A helical phenylalanine, with arginines on either side, sat at the centre of the site studied on a Ner winged helix-turn-helix DNA-binding domain-containing protein from Alphaproteobacteria. The binder was an antibody Fv, numbered sequentially along each chain. All structures and outcomes here came from computed predictions, and no affinity was measured.

Target sequence: MHMGMNSQKTLPTEPHERAVWVLGQLRLRGESYASISRKAGKSRFAARQAMYQPSAELERALADALEMPVHQLFPERFDGKGRRIHQERGAAA

Starting design: VH: EVKLQESGPSLVKPSQTLSLTCSVTGDSIKSDYWSWIRQFPGNRLEYMGFVGYEGNTYYNPSLKSRISITRDTSKNQYYLDLNSVTTEDTAVYYCANGDMDYWGQGTTVTVSS VL: DIELTQSPATLSVTPGNSVSISCRASQSLEDSPDDQDLFWYQQKSHESPRLLIKYASTLESGIPSRFSGSGSGTDFTLSINSVETEDLAVYFCQQAFSGLATFGGGTKLEIK

In silico complex, binder last:
Amino acid sequence: MHMGMNSQKTLPTEPHERAVWVLGQLRLRGESYASISRKAGKSRFAARQAMYQPSAELERALADALEMPVHQLFPERFDGKGRRIHQERGAAA
Amino acid sequence: EVKLQESGPSLVKPSQTLSLTCSVTGDSIKSDYWSWIRQFPGNRLEYMGFVGYEGNTYYNPSLKSRISITRDTSKNQYYLDLNSVTTEDTAVYYCANGDMDYWGQGTTVTVSS
Amino acid sequence: DIELTQSPATLSVTPGNSVSISCRASQSLEDSPDDQDLFWYQQKSHESPRLLIKYASTLESGIPSRFSGSGSGTDFTLSINSVETEDLAVYFCQQAFSGLATFGGGTKLEIK
Repeated sequence: MHMGMNSQKTLPTEPHERAVWVLGQLRLRGESYASISRKAGKSRFAARQAMYQPSAELERALADALEMPVHQLFPERFDGKGRRIHQERGAAA
Repeated sequence: EVKLQESGPSLVKPSQTLSLTCSVTGDSIKSDYWSWIRQFPGNRLEYMGFVGYEGNTYYNPSLKSRISITRDTSKNQYYLDLNSVTTEDTAVYYCANGDMDYWGQGTTVTVSS
Repeated sequence: DIELTQSPATLSVTPGNSVSISCRASQSLEDSPDDQDLFWYQQKSHESPRLLIKYASTLESGIPSRFSGSGSGTDFTLSINSVETEDLAVYFCQQAFSGLATFGGGTKLEIK
């Protein structure tokens, strides 16, 4: 049985479990977190870090590689209409 | 070439907040994510956390209730606040970029009465 | 957390000889076969760590070619061919496979 990237019930919601699952899906497509980061022009860790903390650019890169909507991959980062929830920034300007 | 330099007090009393600054030159802090790492007596290194491209943060769970990492993009600086320190927080504190190929020189912080 | 266990804790070597340092991870660090999330650092006395090897086997720019890295999955090796006196340092492995980096306990290289 193929566990594709369609909106299946098996998508983990716990961040670490999801990060491991996404890596498996990337590897099936000949990709990795490092390769996604390189294609995005970011440091090697950027795509993996996006699995743990919001990053609009890397989230889109990951979702595109998995051929799924970004709000399905990171449902907790979007509202019920698929719009990104504003993220808190660190201090200062 | 990116350069990082830590600054702050070298002595902090127990129960106080340790506050450090990392000043970055040679690149904008908006273009990477930025880390704090500490090294205890006896050489053990501990990754403390980072502030990301969008100002978002991720912290070592062992520190999560005590740590805050923030940034000021207009000053090109990012900061470490570690509250409720004990003598076990005595260490050399380093800042580093996302790939950890650029490190500051480190600053020694002693927690003592 | 992913634990990294380095061995040995201390090495003593005569200049010109070669050494190997082992780093074992508690779980696989493989992002892809060519992209192991394992890094090696050198730290000389009173200095910050210096990146030597990235992705288990890629030599960082400016690092002498006597340094090399190998391994995959959970078992990794830093090799120093024909050790020189300036290689006196502590060597650390570091993983970036999880969202939280961790470091090995270090290996002190002593020069006889």

In the starting model, heavy-chain Y33 and light-chain F39 and A96 surrounded target F45, while light-chain D35 and D37 formed salt bridges with target R44. Each trial was built on and compared with the baseline, the best design up to that point.

## Trial 1

Heavy-chain Y53F/T57A was combined with light-chain S98Q. Y53 had hydrogen-bonded to target S43 and packed against A46, T57 had grazed target Q53, and S98 had grazed target R48 and Y52. Predicted affinity rose sharply, and all three replacements were kept.

F53 contacted target A46, S55 and L58, while heavy-chain D32 took over the bond to S43. The A57 backbone bonded to target Q53, and Q98 bonded to target H16 and, through its backbone, R48. Broader packing and glutamine's longer reach may both have helped, but neither was isolated.

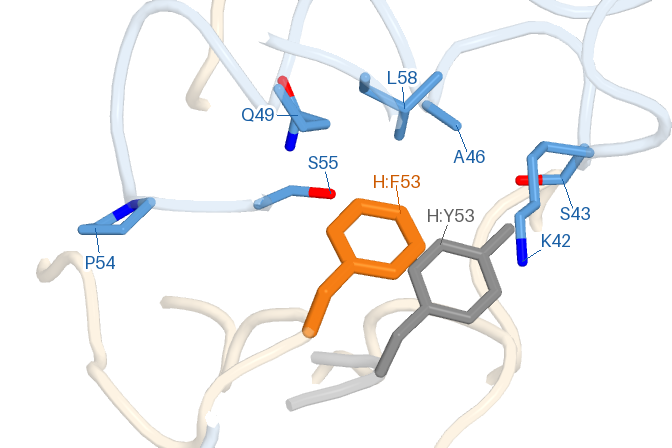
Heavy-chain Y53F, with the old side chain gray, the new one orange, and target residues including S43, A46, S55 and L58 blue. These views use one predicted model apiece and draw its polar contacts as dashes; the text goes by what most predictions agree on, which may be fewer bonds.

## Trial 2

Heavy-chain Y33L accompanied light-chain D31E. The tyrosine had rested on target F45 and Q49, and the aspartate had hydrogen-bonded to target S32 and the backbone of target Y33 and A34. The pair was predicted to strengthen binding and entered the baseline.

Leucine kept only the Q49 contact. Glutamate retained the backbone bonds, reached target L23 and R27, and formed a salt bridge with R48. Its extra methylene plausibly let one carboxylate serve both backbone and arginine, although leucine's share was not separated.

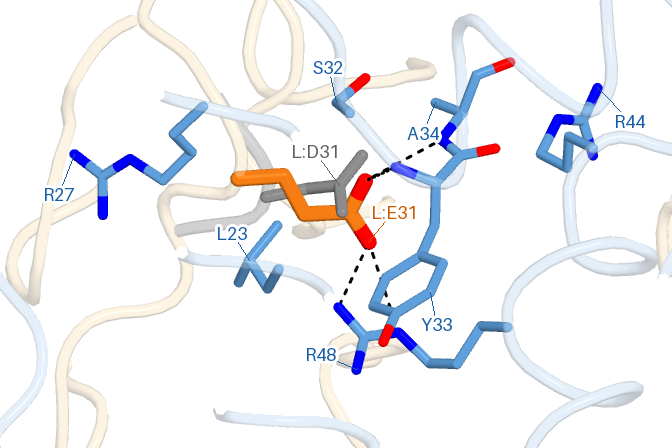
Light-chain D31E beside target L23, Y33, A34 and R48.

## Trial 3

Light-chain E31N put a shorter, neutral amide in place of the carboxylate linking target R48 to the Y33 and A34 backbone. It was expected to reduce affinity greatly and was discarded. No reliable pose emerged, suggesting that charge, reach or both mattered.

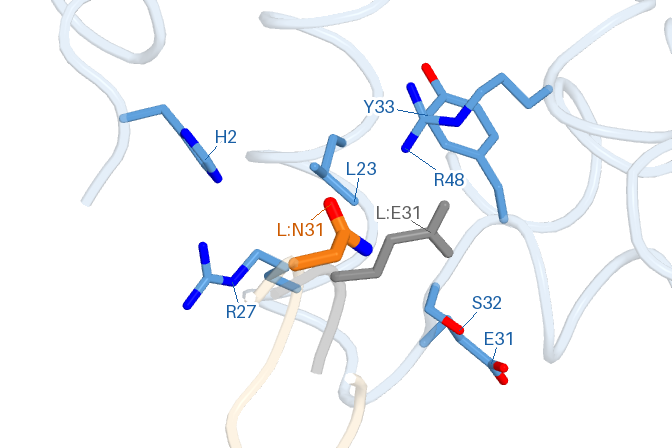
Light-chain E31N, overlaid on the baseline pose near target Y33 and R48.

## Trial 4

Heavy-chain A57L was paired with light-chain F97V. The A57 backbone had bonded to target Q53, while F97 had touched target L23 and made a backbone bond to R48. Predicted affinity fell steeply, and the baseline stood.

L57 engaged the target loop from E88 to G90, and V97 only brushed target R48 and Y52. Either the bulkier leucine or the branched valine could have disturbed the fit.

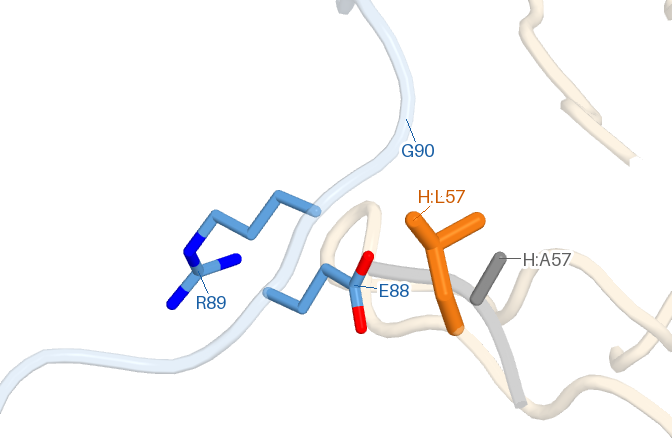
Heavy-chain A57L near target E88, R89 and G90, with the old binder overlaid on the new pose.

## Trial 5

Light-chain S32T added a methyl group to a serine in marginal contact with target S32. The replacement was predicted to be strongly deleterious and was dropped. The complex could not be placed with confidence, a result that so faint a contact did not explain.

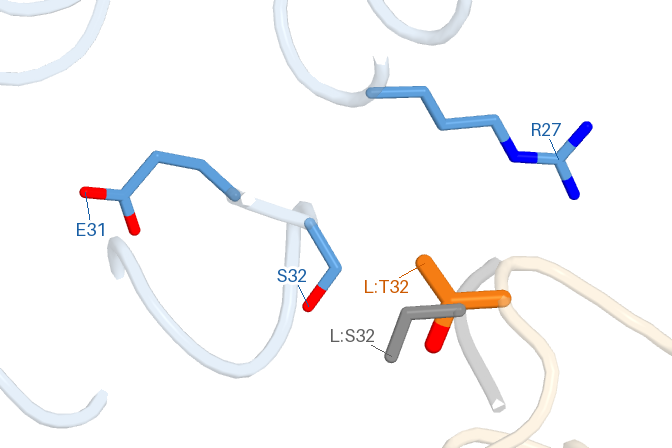
Light-chain S32T beside target R27, E31 and S32.

## Trial 6

Light-chain A96F enlarged a CDR-L3 residue lying against target F45. It was expected to enhance affinity and was carried forward. F96 covered target F45 and Q49, and its backbone bonded to R48. The ring probably filled space that alanine had left open.

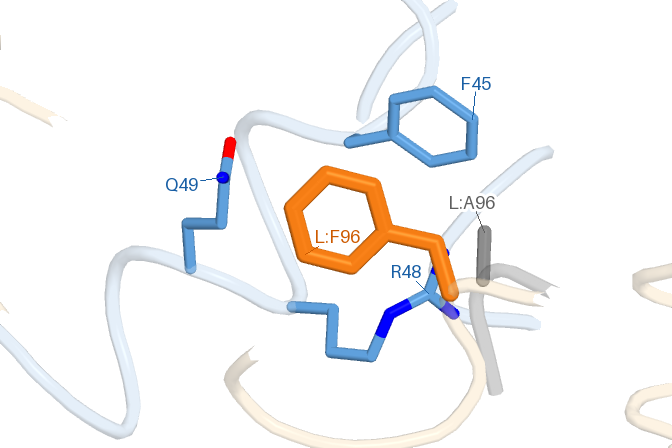
Light-chain A96F with target F45, R48 and Q49.

## Trial 7

Heavy-chain G98K altered a CDR-H3 glycine that skimmed target S43 and F45. Binding was predicted to weaken markedly, so glycine stayed. No dependable pose was found. Lysine may have lacked room, or been repelled by nearby target R44.

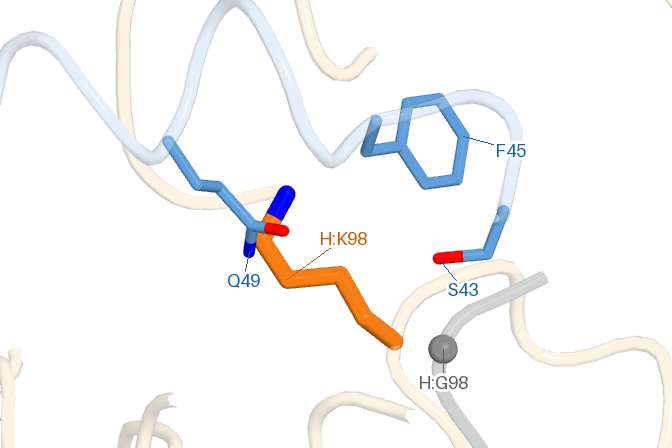
Heavy-chain G98K, overlaid on the baseline pose near target S43, F45 and Q49.

## Trial 8

Heavy-chain Y58R replaced a ring resting on target Y52 and Q53. A large fall in predicted affinity left the baseline unchanged. Arginine kept the Y52 contact but lost Q53, and its positive charge may have suited this arginine-rich target poorly.

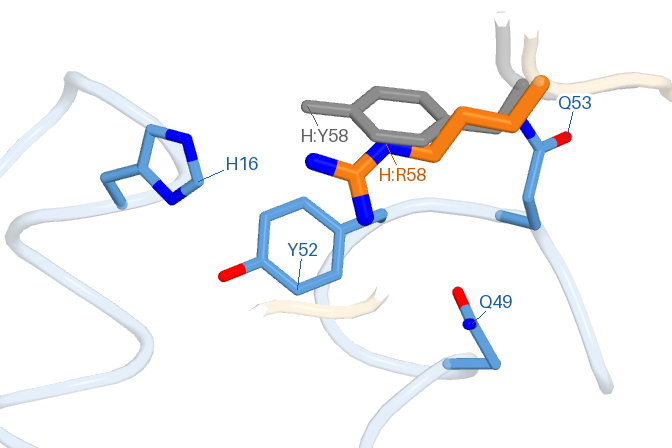
Heavy-chain Y58R beside target Y52 and Q53.

## Trial 9

Light-chain E30A/F96A shortened two side chains. E30 had scarcely reached target L23 and R27, whereas F96 had engaged target F45, R48 and Q49. The pair was predicted to be highly deleterious and was not kept.

A30 made no lasting contact, and A96 touched only F45. Undoing trial 6 probably explained part of the loss, and removing a negative charge may have added to it.

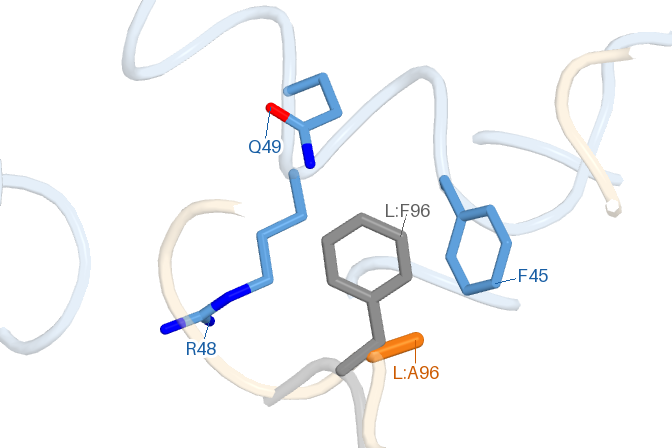
Light-chain F96A with target F45, R48 and Q49.

## Trial 10

Light-chain E31L placed a hydrocarbon where glutamate had paired with target R48 and bonded to the Y33 and A34 backbone. Predicted affinity fell far below the baseline, and glutamate was retained. The variant had no convincing pose, consistent with leucine's inability to make either polar interaction.

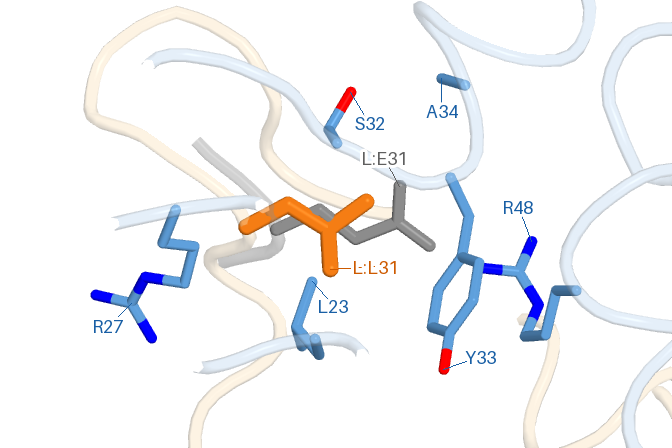
Light-chain E31L, overlaid on the baseline pose near target Y33, A34 and R48.

## Trial 11

Heavy-chain F50T exchanged a ring packed against target Q49 and Q53 for a small polar side chain. It was predicted to be beneficial and joined the baseline.

The backbones of heavy-chain T50 and N56 now bonded to target Q53, replacing the bond from heavy-chain A57, and heavy-chain L33 reached target F45. Less bulk may have allowed these neighbours to settle against the target.

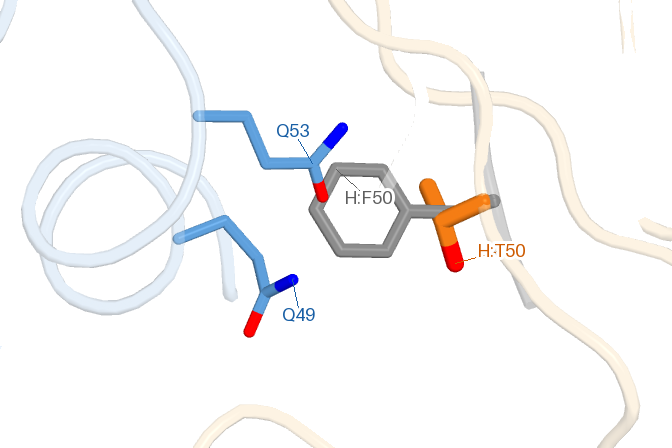
Heavy-chain F50T beside target Q49 and Q53.

## Trial 12

Light-chain F97Q changed the residue that touched target L23 and bonded through its backbone to R48. The replacement was predicted to be neutral and was not adopted. Q97 merely grazed R48, so the phenylalanine's contacts appeared dispensable. Loss of this ring alone was therefore unlikely to explain trial 4.

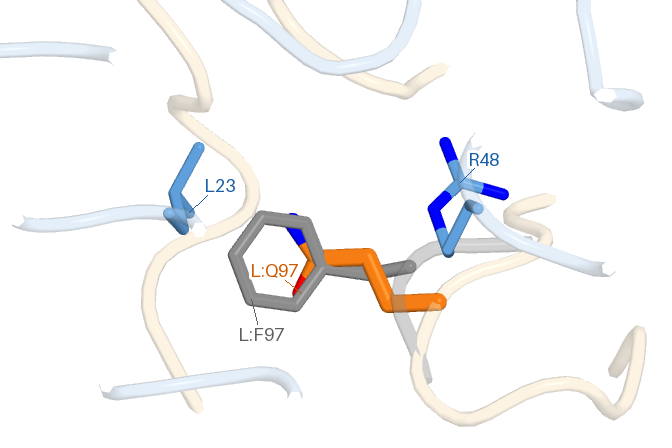
Light-chain F97Q with target L23 and R48.

## Trial 13

Light-chain E31R reversed the charge facing target R48 and the Y33 and A34 backbone. It was expected to reduce affinity severely and was rejected. The pose shifted, leaving arginine in faint contact with target H16, V20 and L23. Loss of the carboxylate, shared with trials 3 and 10, was the likely cause, perhaps compounded by repulsion from R48.

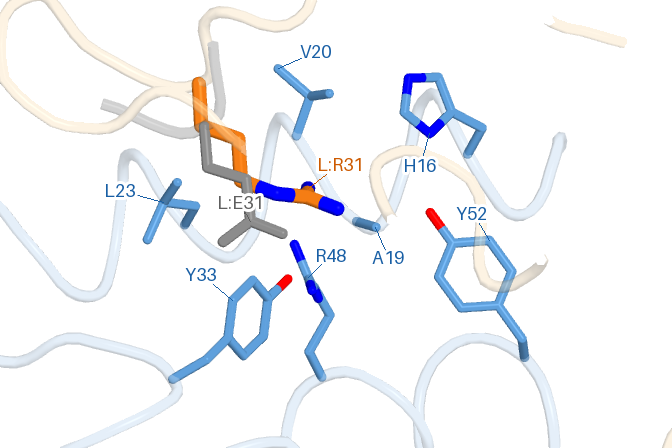
Light-chain E31R near target H16, V20, L23 and R48, with the old binder overlaid on the new pose.

## Trial 14

Heavy-chain T50I removed the hydroxyl from a residue whose backbone bonded to target Q53. Predicted affinity was essentially unchanged, and threonine stayed. Isoleucine preserved the bond amid some nearby repacking, suggesting that being smaller than phenylalanine mattered more than polarity.

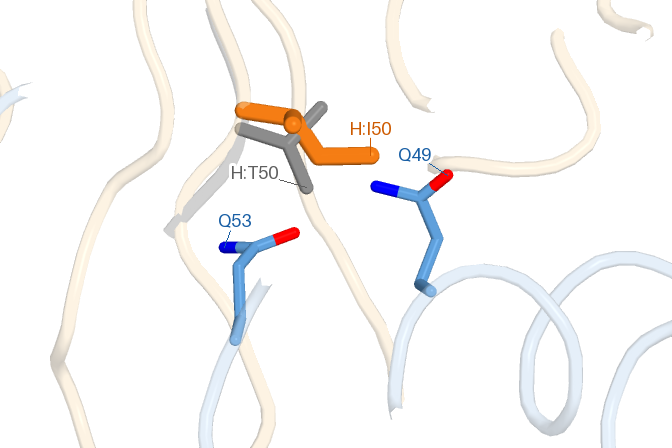
Heavy-chain T50I beside target Q49 and Q53.

## Trial 15

Light-chain D37E/Y55H altered an aspartate now salt-bridged to target R48 and a tyrosine lying on target A34 and R44. The pair was predicted to weaken binding and was set aside.

Both new residues made only glancing contacts, and heavy-chain M100 lost target F45. The longer acid may have fitted poorly, or the smaller ring covered too little surface.

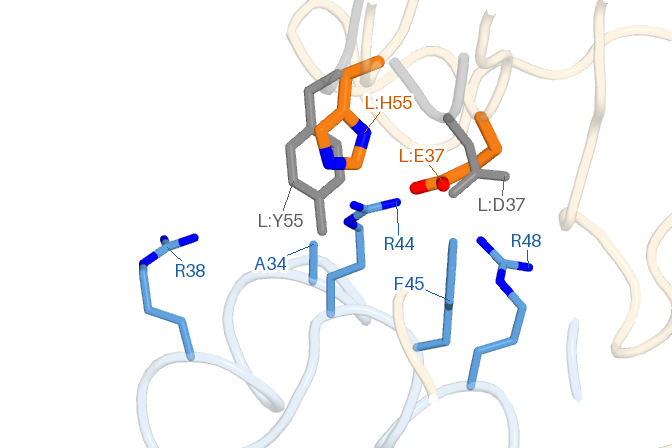
Light-chain D37E/Y55H with target A34, R44, F45 and R48.

## Trial 16

Heavy-chain Y58Q substituted a neutral amide for the ring on target Y52 and Q53. No appreciable change in affinity was expected, and tyrosine remained. Q58 kept the Q53 contact, and heavy-chain R71 gained a salt bridge with target E88. Although the baseline had changed, this suggested that trial 8 reflected the arginine more than the missing ring.

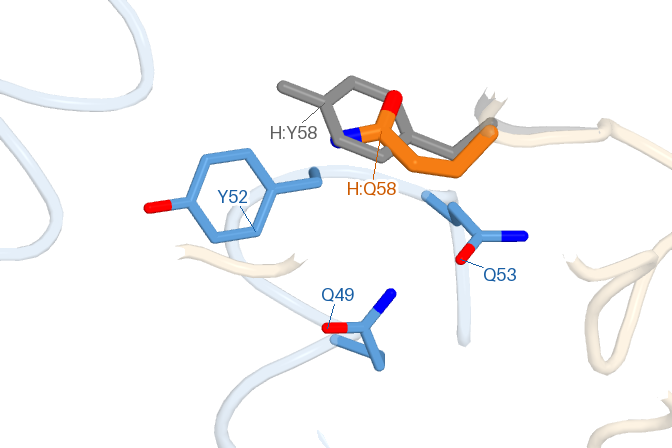
Heavy-chain Y58Q beside target Q49, Y52 and Q53.

## Trial 17

Heavy-chain N56D/Y58I was combined with light-chain F39K. N56 had contacted target Q53, P54 and Q87, Y58 target Y52 and Q53, and F39 target R44 and F45. Predicted affinity dropped substantially, and none was kept.

In a shifted pose, D56 retained only P54, I58 only Q53, and K39 no stable contact. Heavy-chain D99 also lost its hydrogen bonds to target R44. Lysine beside that arginine was a plausible but unisolated cause.

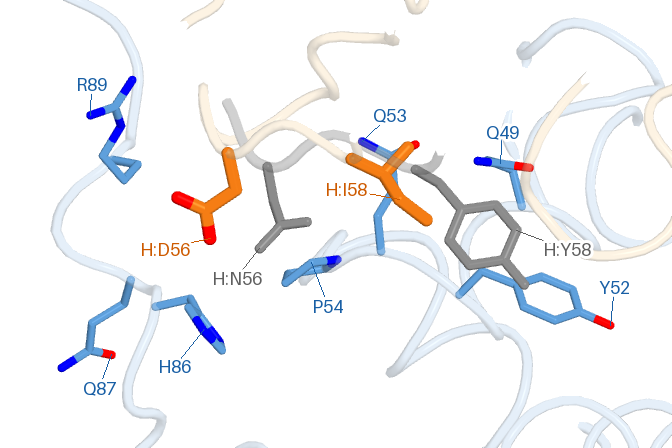
Heavy-chain N56D/Y58I with target Y52, Q53, P54 and Q87.

## Resulting design and site preferences

The best design came from trial 11 and carried heavy-chain Y33L/F50T/Y53F/T57A and light-chain D31E/A96F/S98Q. Its interface was modelled with confidence, and its predicted affinity was far above that of the start.

Final design: VH: EVKLQESGPSLVKPSQTLSLTCSVTGDSIKSDLWSWIRQFPGNRLEYMGTVGFEGNAYYNPSLKSRISITRDTSKNQYYLDLNSVTTEDTAVYYCANGDMDYWGQGTTVTVSS VL: DIELTQSPATLSVTPGNSVSISCRASQSLEESPDDQDLFWYQQKSHESPRLLIKYASTLESGIPSRFSGSGSGTDFTLSINSVETEDLAVYFCQQFFQGLATFGGGTKLEIK

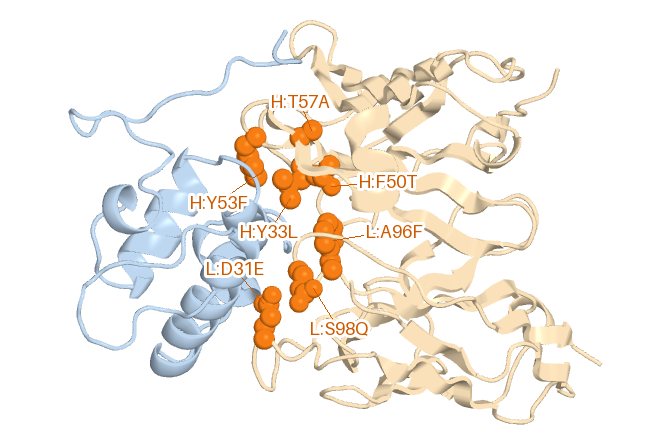
The final complex, with the target pale blue, the binder pale orange and side chains differing from the start as orange spheres.

The predictions favored acidic side chains facing the target's arginines. The clearest case was light-chain E31, which joined target R48 to the Y33 and A34 backbone and tolerated none of asparagine, leucine or arginine. Light-chain D35 and D37 and heavy-chain D99 paired with target R38, R48 and R44, respectively.

Around target F45, the models favored a nonpolar enclosure of light-chain F39 and F96 and heavy-chain L33 and M100, with phenylalanine preferred to alanine at light-chain 96. Near target Q53, threonine or isoleucine suited heavy-chain 50 better than phenylalanine. Heavy-chain F53 and light-chain Y55 and Q98 extended the interface, while heavy-chain 58 and light-chain 97 each accepted glutamine.

The predictions argued against enlarging light-chain S32 to threonine and against changing light-chain D37 and Y55 together. They most consistently disfavored added positive charge, since every variant that introduced lysine or arginine was expected to bind much more weakly.